Student: The target is a DUF3067 domain-containing protein from Gloeobacterales: MALTGAQLHDLLQRKWGRSYDLQIFRRGERLYLQVMWRYLGQGSFALSEDQYEARLERISAYLSELGVQQQVVDFLMSTREKPRIGRAVSFALEVE

The starting nanobody is: QVQLQESGGGLVQPGGSLRLSCAASGFTLSDYLMSWVRQAPGEGREWVSDILVGDGLPFYADSVKGRFTIARDNVKNTLYLLMDSLKSDDTAVYYCARSDRSDEYIIDLDFKHWGQGTQVTVSS

Structure prediction before any mutation:
Amino acid sequence: MALTGAQLHDLLQRKWGRSYDLQIFRRGERLYLQVMWRYLGQGSFALSEDQYEARLERISAYLSELGVQQQVVDFLMSTREKPRIGRAVSFALEVE
Amino acid sequence: QVQLQESGGGLVQPGGSLRLSCAASGFTLSDYLMSWVRQAPGEGREWVSDILVGDGLPFYADSVKGRFTIARDNVKNTLYLLMDSLKSDDTAVYYCARSDRSDEYIIDLDFKHWGQGTQVTVSS
């Protein structure tokens, strides 16, 4: 199943009603996807709509290369967590 | 002090190949996330490929996957983009870019250091 940046954006909107920022970080040999509490349209959010969409496309390409797109979809559909100021929602990516 | 200089662009026919180079000075390439980004006339910047800090894990935009290869030579402190099966849609100025931070914990996608660019033109 392919996951485009546009589809990822749509999932965030359907899940939480907000275009939250996303980040990938590495801790040791593990990679994580973080859903940050800042979002597109917030006054302090630095990215334009075009820049945000380009970032999501880039993150989606990373997820595709790592083969974890379905893991991310499953996580977003099932999690009961929501980003809060100072508290991202983090998901450990299981890369084969 | 941080300097990035691209070269290797040129005119090529569809289906052809080119190797772009990005000579870096003032820092060690493998300590940073390095990127290729391109810009066609009248268009915004389009991400092409990344190579990660340290082990050099590569990532590619879907539009170039399977045709382009990012590589680095730590001895020459030079980043490469090997482009095969070139199409007219690949016509652009190609820039190399370095992440702002050397941070092994956060994959830093904010780029503040850019080269001057090298023109690639694919035409029949």

All structures, and all gains, losses or ties in binding, are computed rather than measured.

What's the binding verdict on the binder swaps F59L and I107V together?

Tutor: Unfavorable: predicted binding is weaker than for the parent, the best design so far. Binder Phe59, in CDR2, lies against target Tyr62, Glu65 and Leu66, and binder Ile107, in CDR3, meets the same tyrosine. Both swaps trim nonpolar surface, which may loosen the fit, but the candidate has no reliable pose.

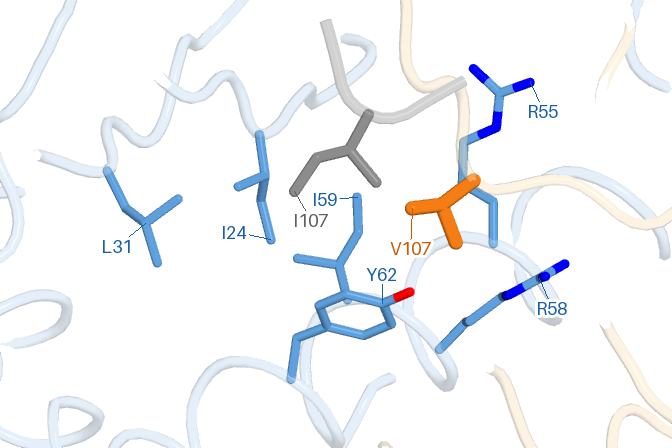
I107V on the parent's pose near target Arg58 and Tyr62, with the old side chain gray, the new one orange and target residues blue. These views use one predicted model apiece and draw its polar contacts as dashes; the text follows the consensus of the predictions, so the two can differ.

Student: Does L33F weaken or strengthen the grip?

Tutor: It weakens the predicted grip. Binder Leu33, in CDR1, only grazes target Arg58 and Tyr62. A ring might crowd that spot, though its placement is uncertain.

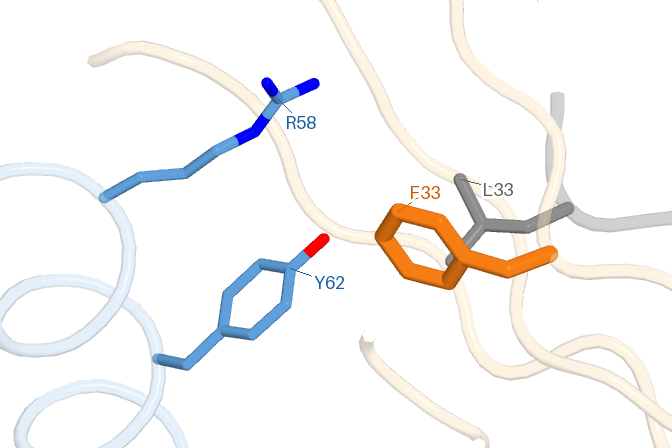
L33F beside target Arg58 and Tyr62.

Student: Does L52Y impair binding?

Tutor: Yes, modelled binding is impaired. Binder Leu52, in CDR2, rests against target Tyr62. The new contacts are unresolved, but a longer, more polar side chain may fit less well there.

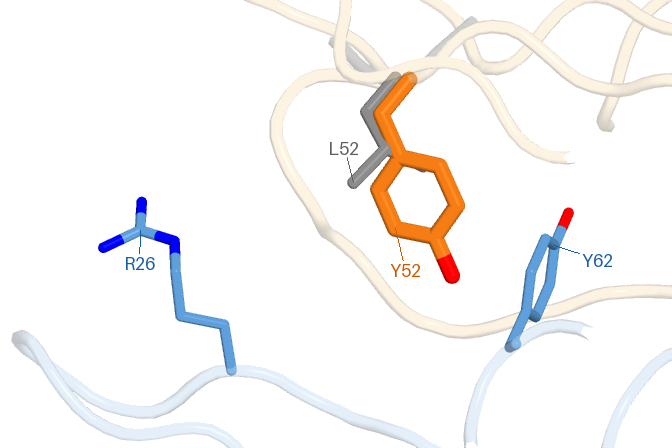
L52Y with target Arg26 and Tyr62.

Student: Can the candidate with L52F and L109K out-bind the parent?

Tutor: No, it is predicted to fall short, and finds no dependable pose. The binder's Leu52 meets target Tyr62, and its Leu109, in CDR3, lies along target Arg58. Lysine could repel that arginine, but either swap may be responsible.

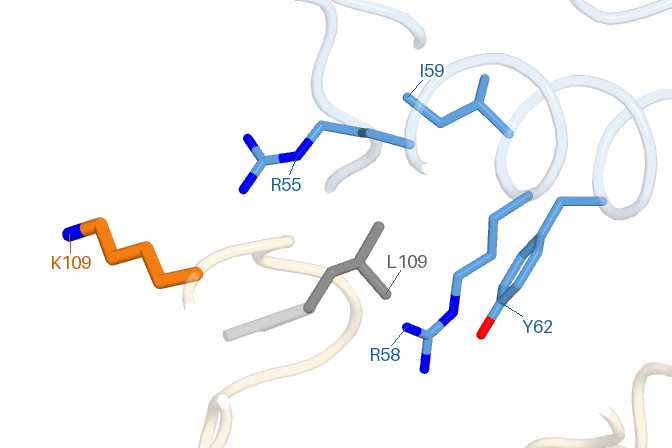
L109K on the parent's pose near target Arg55, Arg58 and Ile59.

Student: I'm tempted to drop L57D. Would I miss a better binder?

Tutor: No, drop it; computed binding declines. Binder Leu57, in CDR2, just brushes target Arg26. An aspartate might seem a natural partner for arginine, but no trustworthy structure supports that pairing.

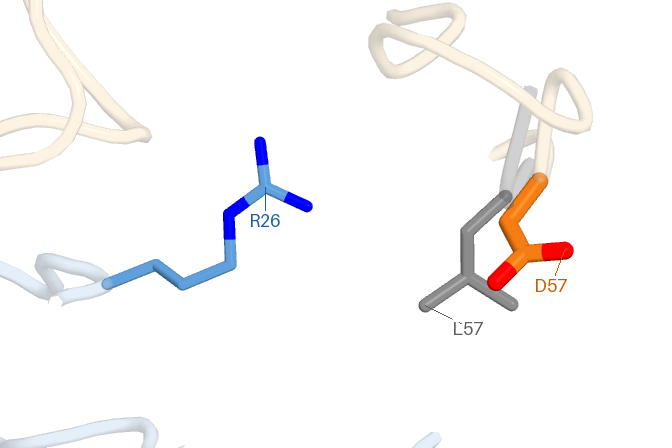
L57D near target Arg26.

Student: What's the verdict on F59R?

Tutor: Unfavorable: weaker binding is expected. Arginine could in principle pair with target Glu65, but it replaces a ring that also covers target Tyr62 and Leu66. That patch probably prefers a nonpolar partner, although the new arrangement is unclear.

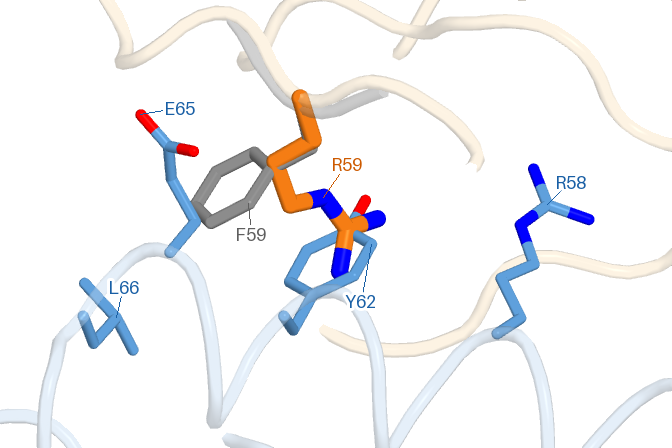
F59R on the parent's pose beside target Tyr62, Glu65 and Leu66.

Student: Does L57I loosen or tighten the grip?

Tutor: It loosens the modelled grip and leaves the pose uncertain. Isoleucine merely moves a branch of the side chain, and the parent's glancing contact with target Arg26 doesn't explain the decline.

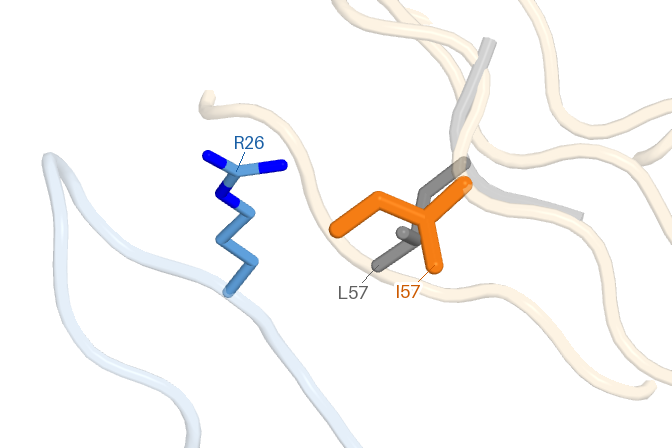
L57I near target Arg26.

Student: Do L52F and F59N together impair binding?

Tutor: Yes, predicted binding suffers. Both original residues press against target Tyr62, and small, polar asparagine seems a poor substitute for a ring that also reaches target Leu66. Neither new side chain is reliably placed, and their effects can't be separated.

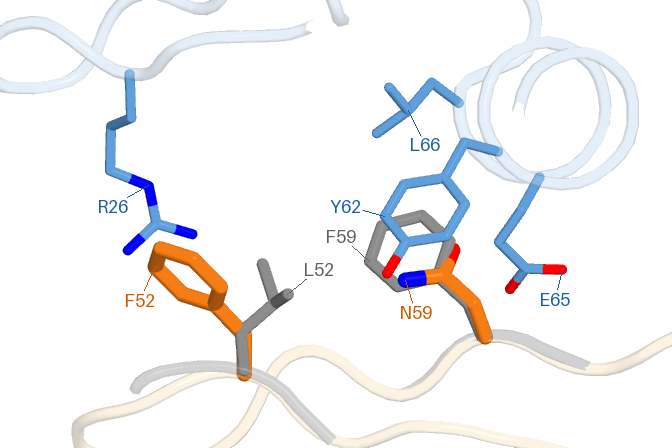
L52F and F59N on the parent's pose with target Arg26, Tyr62, Glu65 and Leu66.

Student: Can L33Y out-bind the parent?

Tutor: No, it falls short in the prediction, with no clear pose. Both rings tried here lose to leucine, suggesting limited room beside target Arg58 and Tyr62. The starting design is still the parent.

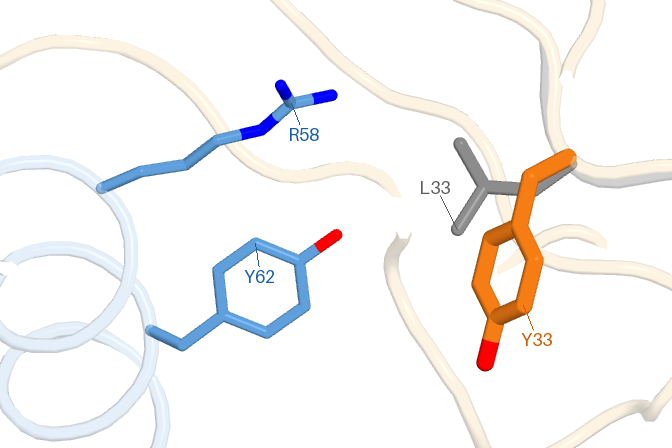
L33Y on the parent's pose near target Arg58 and Tyr62.

Student: Would dropping P58T mean missing a better binder?

Tutor: Yes, keep it; predicted binding is far better, and it becomes the parent. Binder Pro58 skims target Glu65, whereas threonine makes no lasting target contact. Elsewhere, binder Tyr105 in CDR3 now settles against target Phe25. Replacing rigid proline may let CDR2 relax and the binder seat differently, so the benefit looks indirect.

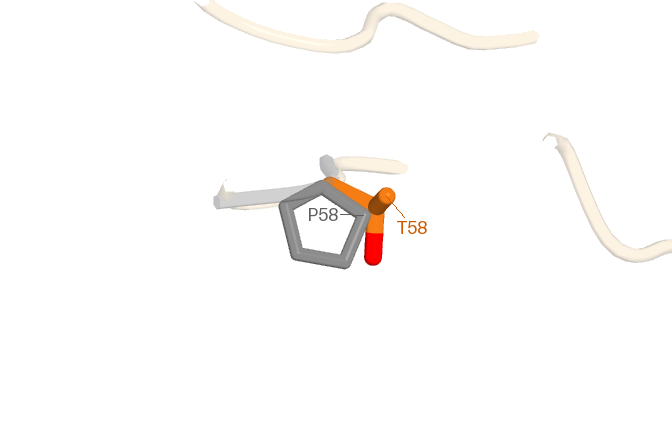
P58T, with no target residue close enough to show.

Student: What's the verdict on F59M with F111E?

Tutor: Unfavorable: far weaker computed binding. Binder Met59 keeps target Tyr62 and Glu65 but loses Leu66. Binder Glu111 forms a salt bridge with target Arg58, where phenylalanine offers packing. The new charge pair apparently doesn't make up for the two lost rings.

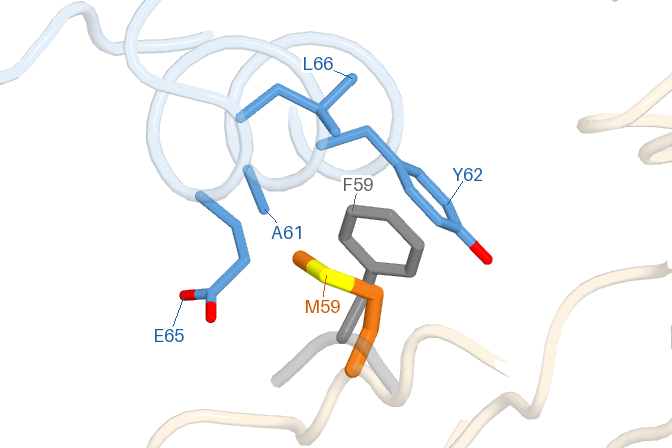
F59M beside target Tyr62, Glu65 and Leu66.

Student: Does D108S weaken or strengthen the grip?

Tutor: Neither; the predicted grip is essentially unchanged, so the parent stays. Neither aspartate nor serine holds a steady target contact at this CDR3 position, which may be why the charge matters little.

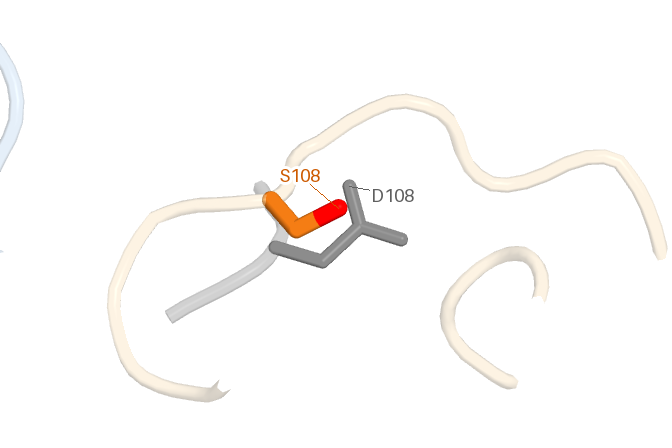
D108S, with no target residue near enough to draw.

Student: Do D50I and I107N impair binding?

Tutor: Yes, modelled binding is far worse, with no credible pose. In the parent, binder Asp50 forms a salt bridge with target Arg58 and a hydrogen bond with target Tyr62. Binder Ile107 now lies against target Ile24, their backbones hydrogen-bonded. The swaps put a nonpolar group among polar partners and a polar group against a nonpolar one, and either could be costly.

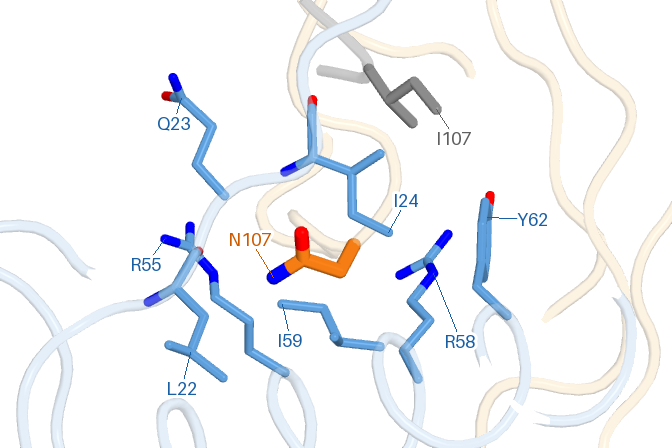
I107N on the parent's pose near target Gln23, Ile24 and Tyr62.

Student: Can E104D out-bind the parent?

Tutor: No, it ties in the prediction and isn't kept. Binder Glu104 grazes target Arg26. Aspartate also brushes target Arg27 and Gly28, but these contacts seem too faint to matter.

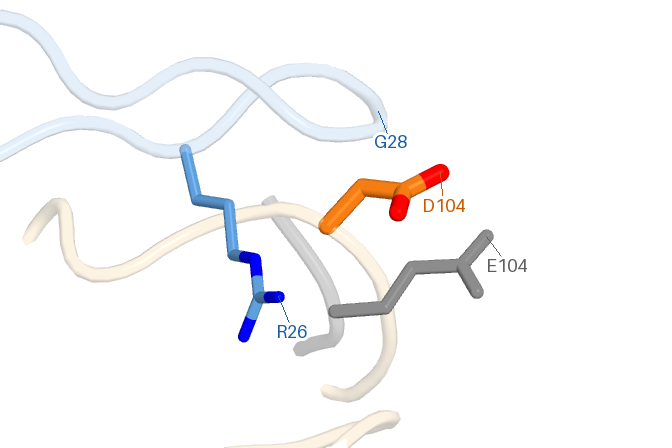
E104D near target Arg26 and Gly28.

Student: I'm tempted to skip V53Q with F111L. Would I miss a better binder?

Tutor: Yes, it is predicted to bind better, and both swaps join P58T in the parent. Binder Gln53, like valine, only skims target Arg26, while binder Leu111 touches target Arg58 less than phenylalanine does. The contacts don't explain the gain, and neither swap can take sole credit.

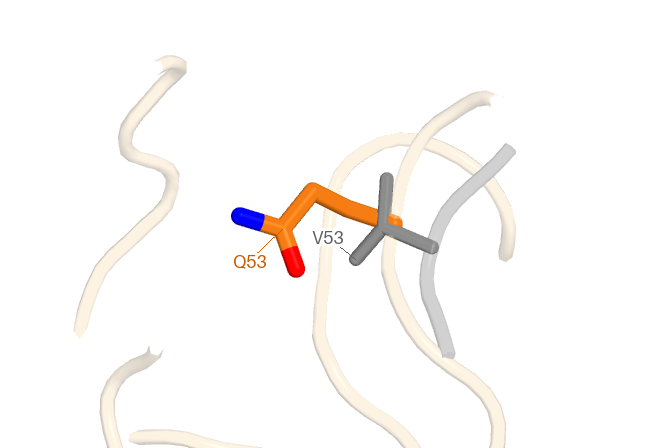
V53Q, with no target residue close enough to show.

Student: What's the verdict on F59L with Y105F?

Tutor: Unfavorable: far weaker predicted binding. Binder Phe105 retains tyrosine's contacts with target Phe25 and Arg27, and its backbone hydrogen bond with target Arg26. However, binder Leu59 loses target Leu66, and the binder's framework Trp47 loses target Tyr62. That points toward F59L without isolating it.

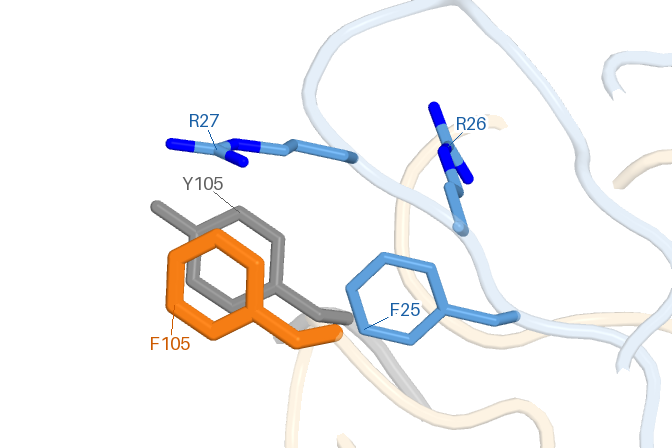
Y105F beside target Phe25, Arg26 and Arg27.

Student: Do E104I and Y105V weaken or strengthen the grip?

Tutor: Neither; the computed grip is about the same, and the parent stays. Binder Ile104 still only brushes target Arg26. Binder Val105 gives up target Arg27 but keeps Phe25 and the backbone bond to Arg26, while binder Ser35 gains a hydrogen bond to target Arg58. In this pairing, the ring seems dispensable.

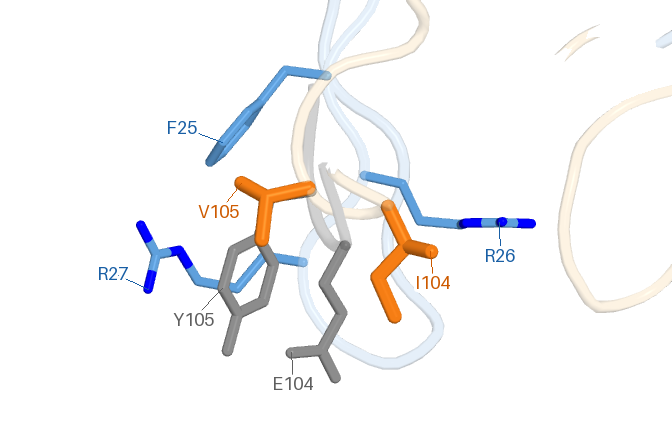
Y105V and E104I with target Phe25, Arg26 and Arg27.

Student: Does F59M alone impair binding?

Tutor: Yes, predicted binding is impaired. Methionine keeps target Tyr62 and Glu65 but misses Leu66. Binder Trp47 also loses target Tyr62, although binder Ile107 gains it. A flexible chain seems to cover this helix less well than a flat ring.

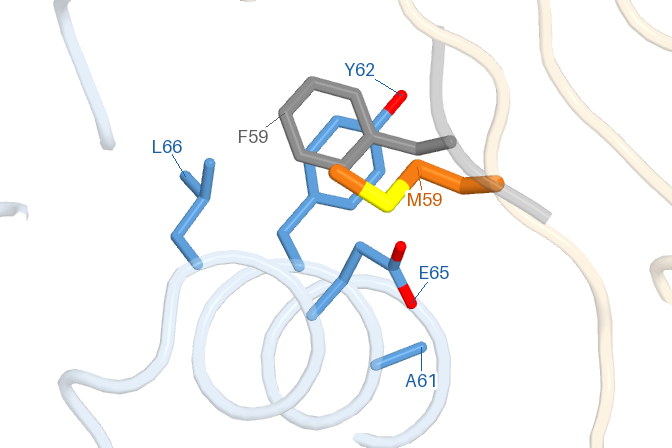
F59M with target Ala61, Tyr62, Glu65 and Leu66.

Student: Which design is best overall?

Tutor: The one carrying V53Q, P58T and F111L. It is predicted to bind far better than the start, with moderate confidence in its interface. Its sequence is: QVQLQESGGGLVQPGGSLRLSCAASGFTLSDYLMSWVRQAPGEGREWVSDILQGDGLTFYADSVKGRFTIARDNVKNTLYLLMDSLKSDDTAVYYCARSDRSDEYIIDLDLKHWGQGTQVTVSS

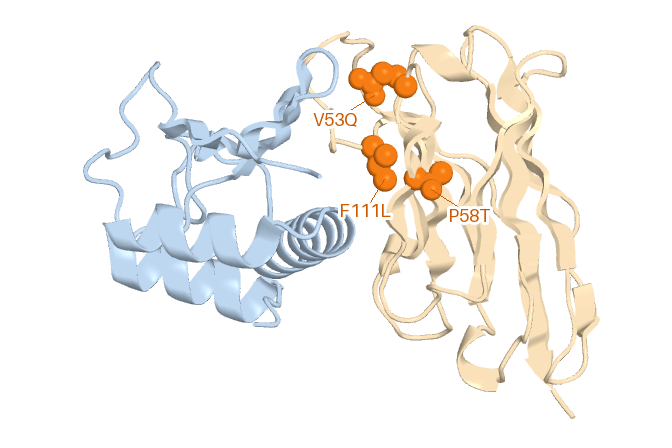
The final complex, with the target pale blue, the binder pale orange and side chains that differ from the start as orange spheres.

Student: What does this target want from a binder?

Tutor: The predictions favor covering both its helical face and a neighboring strand. On the helix, target Tyr62 is surrounded by binder Trp47, Asp50, Leu52 and Phe59, with phenylalanine preferred at 59, probably because it also reaches target Leu66. Nonpolar binder Leu109 lies against target Arg58 and Ile59. The binder's Asp50, Asp55 and Asp110 pair with target Arg58, Arg26 and Arg55, respectively, and its Lys65 with target Glu65.

Along the strand, binder residues 105 to 107 supply backbone hydrogen bonds and nonpolar surface for target Gln23 through Arg27. At the binder's margins, the predictions favor threonine over proline at 58, and Gln53 together with Leu111, while 104 and 108 tolerate the swaps tried.

They argue against rings at binder positions 33 and 52, and against replacing its Leu57 or Phe59. Removing the binder's acid at 50, or putting polar side chains at 107, 109 or 111, also looks risky, though that evidence comes only from paired swaps.